The binder covers a surface made mostly of β-strands on a bacterial single-stranded DNA-binding protein, where aromatic and aliphatic side chains lie among arginines and lysines, with a loop at one edge.

Target sequence: MAINRVTIMGNLTRDAELRKKGDATSVLTFGLAINEKKKDSETGEYVDAPVFVDCALFGARAEALAPYLTKGKKVSVDGRLRYHSWMKNDEKRHALSVLVTDIEFADSKGAGKDTVSAQGQSTEPETYDADIPF

Starting minibinder, 72 residues: DAELRKREIVESLRKYGYEVKINENGDAYFPKHEKANPLIPMIMSYIEENDDVSEKTALDFAEFIVDFIEEQ

A model of the two together, with the target as the first chain:
């Protein structure tokens, strides 16, 4: 059996669109912009080179998340690649899309900075770099 | 059973009046509604992965695709 898994993180390029037919047929479609950089061969500088990915999420999770999946929201997605090809005016076209299996908002605490709940988190800003946890 | 549901979707789309062709891999596509084409393999894969999809649900997916096309 082949492995077909995608794990990506990006920002929604537009508000996700929810469509529902019947009791069990809910589909949420959206696009992600994955923030990548590429080295410009002439200048040596890194420039933005975003990767755009189309996604679909099915079922009850799609219904629950639709109000929160708005343009610009940052999410992580696990899913599977799906390939499709077709002919348009005798030209072969193709696309890859992601069938989402898991999705999470990517605004969780990564740095722990929000835990300064009392103003008394008075850790002196003058600390050695060796005190930075990694 | 998944193959029957896939066939029902294609037949329903044709009944709605859409031209639906089959590519060399056996996958259905719209020659004239390109933006809807990626939805087809995702729906078909969902049907394969969920063994108890009913005929009603398959026809609902066809109507979903029709609504998507008509909103473009």
């Amino acid at each position: 059996m082949a492995i077909n898994r995608v794990t990506i993180m990006g920002n929604l390029t537009r508000d996700a669109e929810l469509r529902k037919k019947g009791d069990a047929t809910s589909v949420l479609t959206f696009g992600l912009a994955i923030n990548e950089k590429k080295k410009d061969s002439e200048t040596g500088e890194y420039v933005d080179a975003p990767v755009f990915v189309d996604c679909a999420l099915f079922g009850a999770r799609a219904e629950a998340l639709a109000p929160y999946l708005t343009k610009g929201k940052k999410v992580s997605v696990d899913g599977r690649l799906r390939y499709h090809s077709w002919m348009k005016n005798d030209e072969k076209r193709h696309a890859l899309s992601v069938l989402v299996t898991d999705i999470e908002f990517a605004d969780s605490k990564g740095a722990g900075k929000d835990t300064v709940s009392a103003q008394g988190q008075s850790t002196e800003p003058e600390t050695y770099d060796a005190d930075i946890p990694f | 059973d998944a193959e029957l549901r896939k066939r029902e979707i294609v037949e329903s789309l044709r009944k709605y009046g859409y031209e639906v062709k089959i590519n060399e891999n056996g996958d259905a596509y719209f020659p004239k509604h390109e933006k809807a084409n990626p939805l087809i393999p995702m729906i078909m894969s969902y049907i394969e992965e969920n063994d108890d999809v009913s005929e009603k649900t398959a026809l609902d997916f066809a109507e979903f695709i029709v609504d998507f096309i008509e909103e473009q």

All structures and binding changes here are computed, not measured. Each mutant is built on and compared with the template, the best design so far.

What do the binder mutations N37T and S45W mean for binding?

Result: Greatly reduced predicted binding. In the template's second helix, N37 rests against target W86 and S45 hydrogen-bonds to target R82. The mutant cannot be placed reliably on the target. Tryptophan may be too bulky here, but the two mutations' effects cannot be separated.

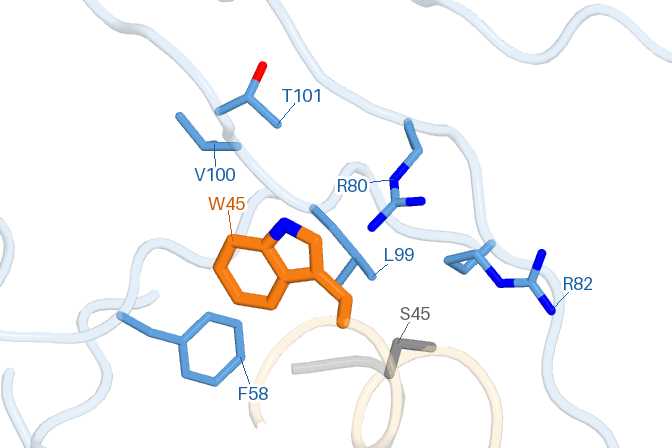
S45W near target R80, R82 and L99, with the old side chain gray, the new one orange and target residues blue. Throughout, dashed lines are the polar contacts of just the one model drawn; only those that persist from model to model count as bonds in the text.

Does M42Y give the target a stronger partner?

Result: No, a weaker one is predicted. M42, in the second helix, contacts target A56, F58, R82, S97, V98 and L99. Tyrosine adds hydrogen bonds to target S97 and the C55 backbone but loses R82 and V98. Flexible methionine may fit this largely nonpolar patch better than a rigid ring.

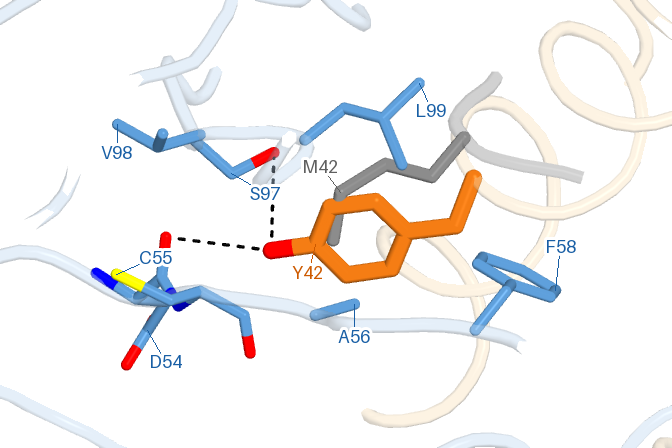
M42Y among target C55, A56, F58, S97 and L99.

Would D60H hurt how the binder sticks?

Result: No, the prediction shows no real effect, and the template stays. In the third helix, D60 touches target K21. Histidine instead lies against target G22 and A24 and hydrogen-bonds to D23, while binder E49 loses its salt bridge to target R82. The gains and losses may cancel.

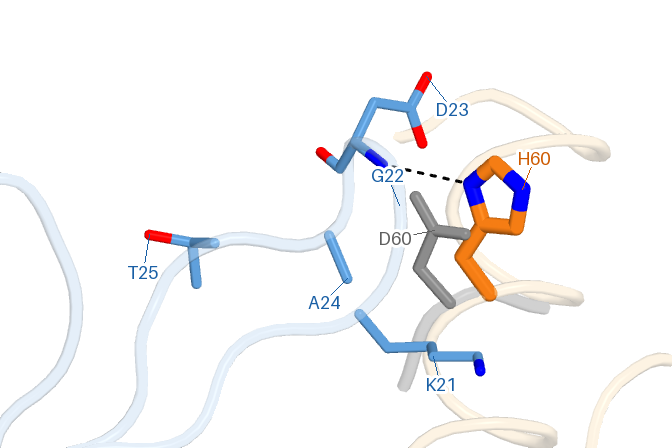
D60H beside target residues K21 to T25.

Is K15E with F68H enhancing, neutral or detrimental?

Result: Strongly detrimental to predicted affinity. K15, in the first helix, has no stable contact with the target, while F68, in the third, lies against target R19. Histidine offers a less hydrophobic ring and K15E reverses a charge, but without a dependable model of the complex the cause stays open.

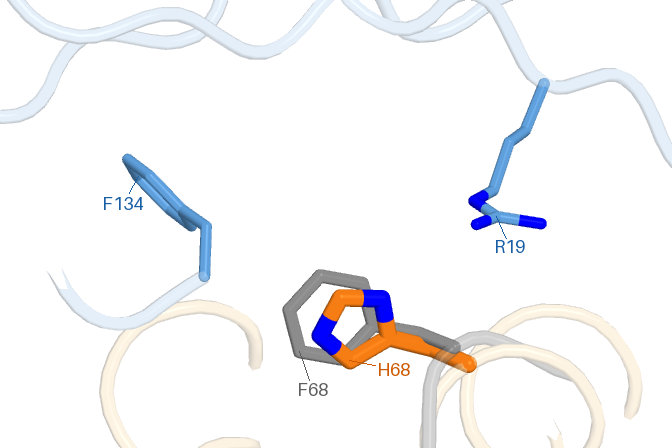
F68H with target R19 and F134.

Is the D27E mutant expected to keep, gain or lose binding?

Result: It is expected to gain binding, and becomes the template. D27, in the binder's second strand, only grazes target H84. Glutamate, longer by a methylene, rests against that histidine and hydrogen-bonds to it. Since the charge is unchanged, reach is the likely benefit.

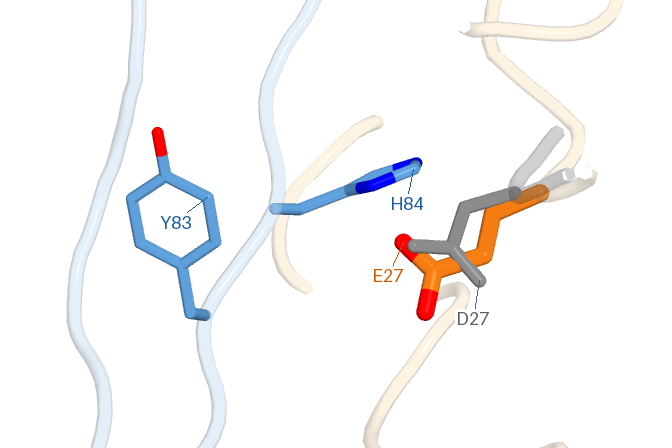
D27E beside target Y83 and H84.

What is the binding consequence of combining N37S, I40L and D60L?

Result: Sharply reduced binding is predicted. In the template, N37 contacts target W86, I40 skims target H84, and D60 hydrogen-bonds to the backbone of target D23 despite their like charges. Leucine at 60 removes both the charge and the side chain's ability to hydrogen-bond. The mutant's placement is too uncertain to blame any one mutation.

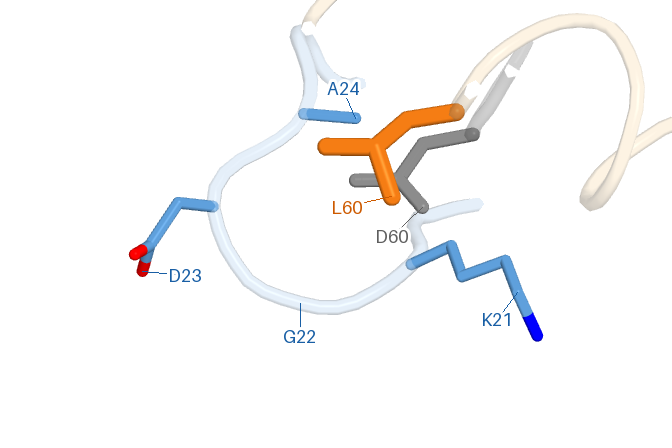
D60L near target K21, G22, D23 and A24.

Do E63D, F64L and E71K together make a stronger partner?

Result: No, a weaker one, by prediction. Along the binder's third helix, D63 still touches target K21, and L64 keeps target R19 but trades V27 for K20 and K21. K71 loses glutamate's salt bridge to target R19, as expected of a charge reversal. Binder E27 and A28 also lose their hydrogen bonds to target H84, so several losses may contribute.

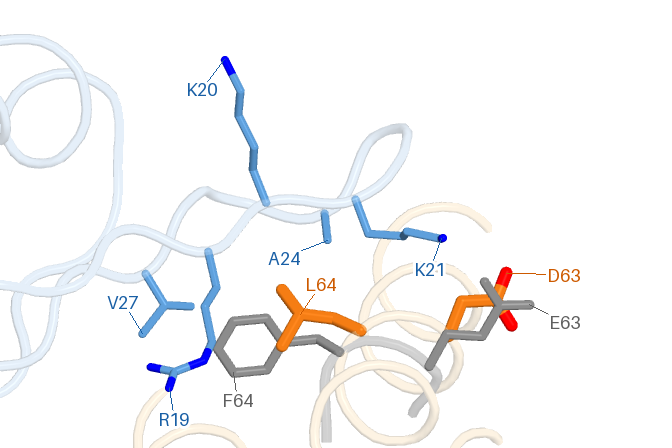
F64L and E63D with target R19, K20, K21 and V27.

Would Y29F hurt the binder's hold on the target?

Result: Yes, it is predicted to hurt. Y29, in the second strand, sits against target W86. Phenylalanine lacks only the hydroxyl and touches target H84 and M87 as well, while binder K56 loses contact with target D23. These contacts do not readily explain the decline.

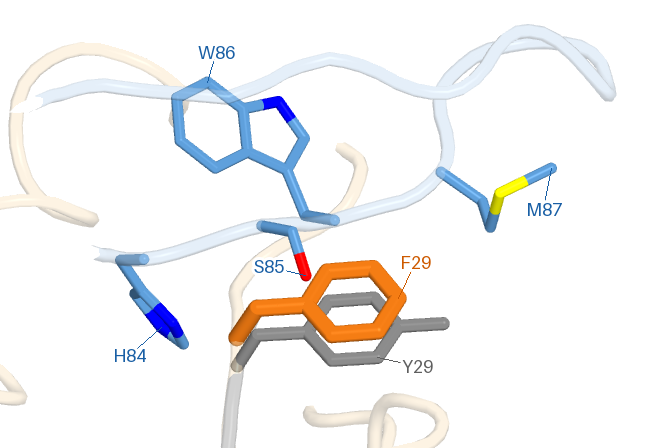
Y29F beside target H84, W86 and M87.

How should P38N be classed: enhancing, neutral or detrimental?

Result: Detrimental to modelled affinity. P38, in the second helix, brushes target A95 and S97, and asparagine makes similarly faint contact with W86 and A95. Binder M42 also loses target V98. Proline's constrained backbone may help position its neighbours.

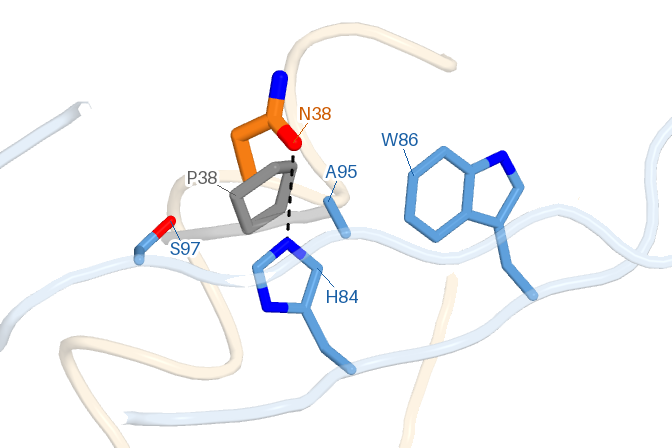
P38N near target W86, A95 and S97.

With A28P, D60A and F64I, should the binder keep, gain or lose binding?

Result: A gain is predicted, and all three mutations enter the template. P28 preserves the second strand's backbone hydrogen bond to target H84. A60 stays against target K21 and A24, giving up a hydrogen bond but removing a negative charge near target D23. I64 keeps target R19 and V27 and adds K21. Less repulsion, a stiffer backbone and altered packing could each help.

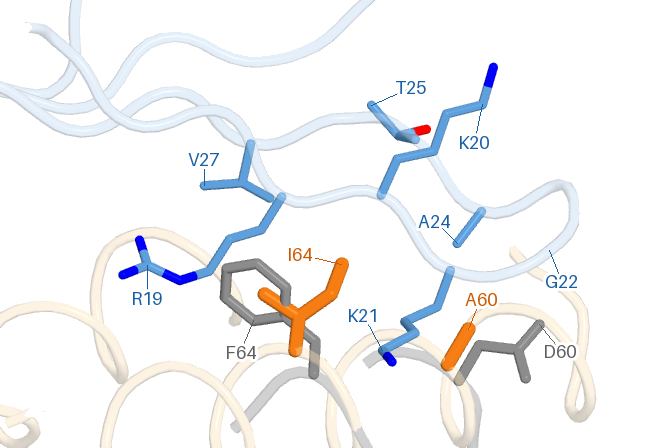
F64I and D60A with target R19, K21, A24 and V27.

What happens to binding with E27D, E34D and A60D?

Result: Computed binding falls steeply. Shortening binder E27 forfeits its hydrogen bond to target H84. D60 hydrogen-bonds to target T25 but returns a negative charge to the loop's vicinity. In the second helix, D34 keeps its bonds to target W86 and R93 but loses the K88 salt bridge. Two of these mutations undo parts of earlier gains, which may account for the drop.

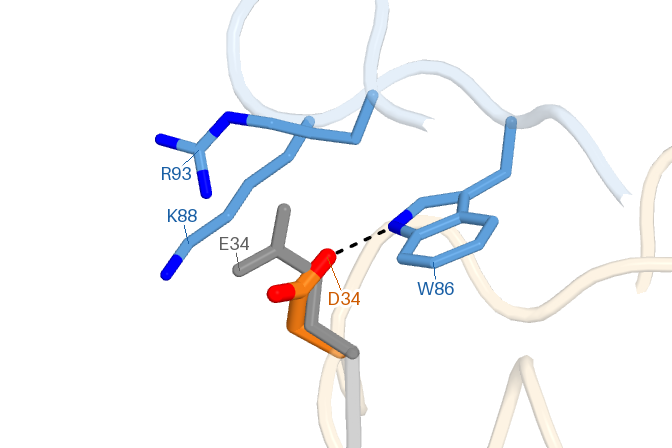
E34D with target W86, K88 and R93.

Does N23S offer the target a stronger partner than the template?

Result: No, a far weaker one is predicted. N23, in the binder's first strand, hydrogen-bonds to the backbone of target S85, which the shorter serine scarcely reaches. Binder E27 and N37 also lose contact with target H84, suggesting that asparagine steadies this whole stretch.

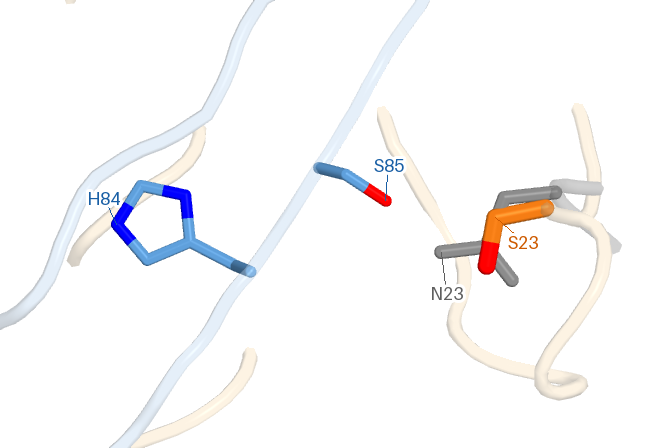
N23S beside target H84 and S85.

Would E34D with S45G hurt binding?

Result: No, the pair is predicted to help, and both join the template. This time D34 retains glutamate's hydrogen bond to target W86 and its salt bridges to K88 and R93, so aspartate here need not be harmful. G45 gives up serine's hydrogen bond to target R82, but binder P38 and P41 gain backbone hydrogen bonds to target S97 and R82, respectively. Glycine may let the helix settle closer, though neither mutation is tested alone.

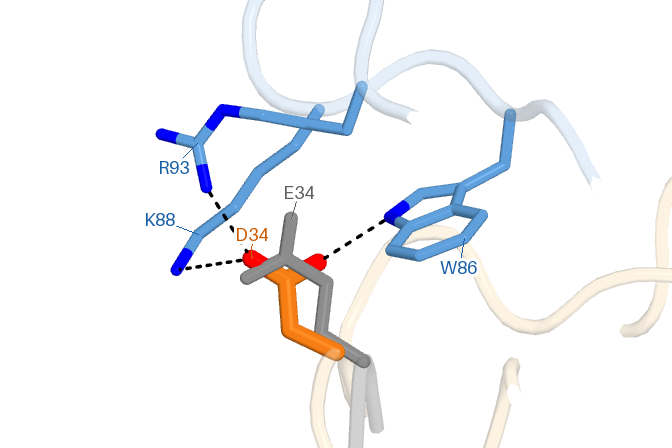
E34D among target W86, K88 and R93.

Are P41G and E49D jointly enhancing, neutral or detrimental?

Result: Neutral for predicted affinity, leaving the template unchanged. In the second helix, G41 loses proline's snug contact with target R82 and H84 and the backbone hydrogen bond to R82. D49 keeps the salt bridge to target R80. New salt bridges, from binder E27 to target R82 and binder E48 to target R80, may compensate.

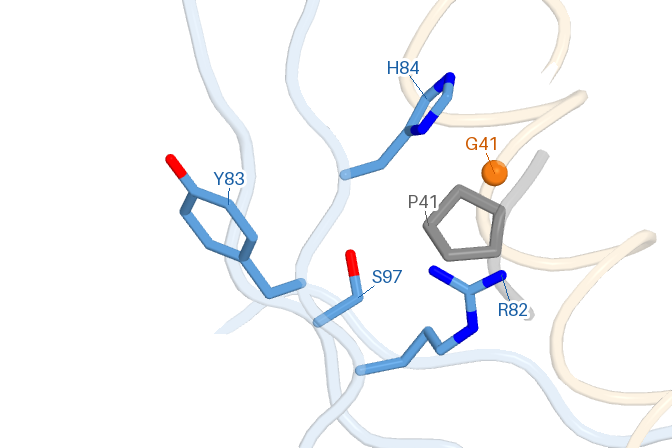
P41G near target R82, Y83 and H84.

Is E49D with T57D likely to keep, gain or lose binding?

Result: It is expected to keep it, and neither mutation is adopted. Binder D49 still pairs with target R80, though with less packing. In the third helix, D57 exchanges threonine's contact with target A24 for hydrogen bonds to the side chain and backbone of target T25.

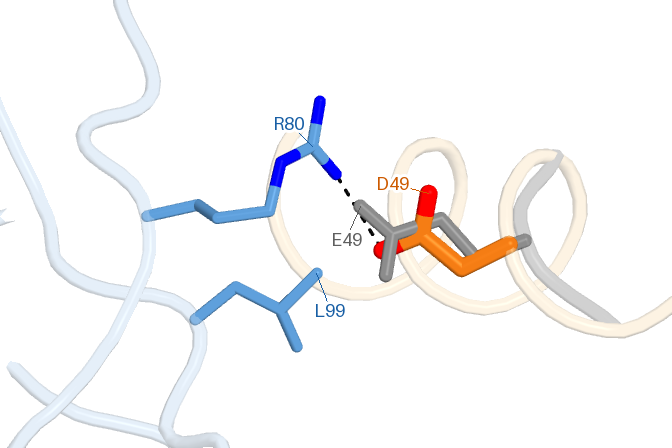
E49D with target R80 and L99.

What does E49D alone do to binding?

Result: Predicted binding is reduced. The shorter acid loses the salt bridge to target R80, and binder P38 loses its hydrogen bond to target S97. Aspartate reaches R80 in both double mutants, so it seems able to make the bridge, only less reliably. The accompanying mutations may have offset its cost.

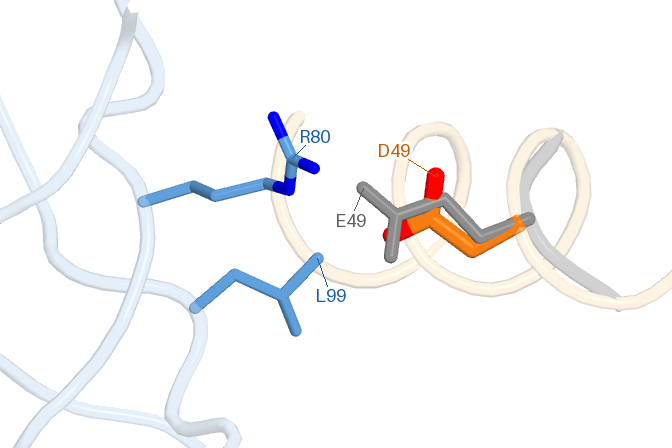
E49D beside target R80 and L99.

The best design carries D27E, A28P, E34D, S45G, D60A and F64I. Its interface is modelled with confidence, and it is predicted to bind far better than the start.

Final sequence: DAELRKREIVESLRKYGYEVKINENGEPYFPKHDKANPLIPMIMGYIEENDDVSEKTALAFAEIIVDFIEEQ

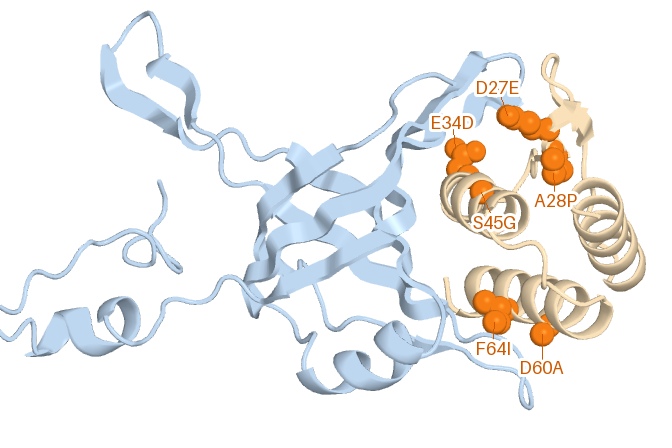
The final complex, with the target pale blue, the binder pale orange and side chains that differ from the start as orange spheres.

Against target H84 to M87, the predictions favor binder side chains long enough to hydrogen-bond, N23 and E27, along with tyrosine at 29. In the binder's second helix, they favor an acid at 34 for target K88 and R93, proline at 38, flexible methionine at 42 on the nonpolar patch, and glutamate at 49 to reach target R80. Glycine at 45 does well, at least alongside D34.

In the binder's third helix, nonpolar A60 and I64, introduced together with P28, suit the surface around target K21 and V27, while binder F68 and E71 meet target R19. The predictions argue against shortening binder residue 23 or 27, shortening 49 on its own, removing the hydroxyl at 29, or placing asparagine at 38 or tyrosine at 42. Tryptophan at 45 and lysine at 71 also look unfavorable, though that evidence comes only from combined mutations.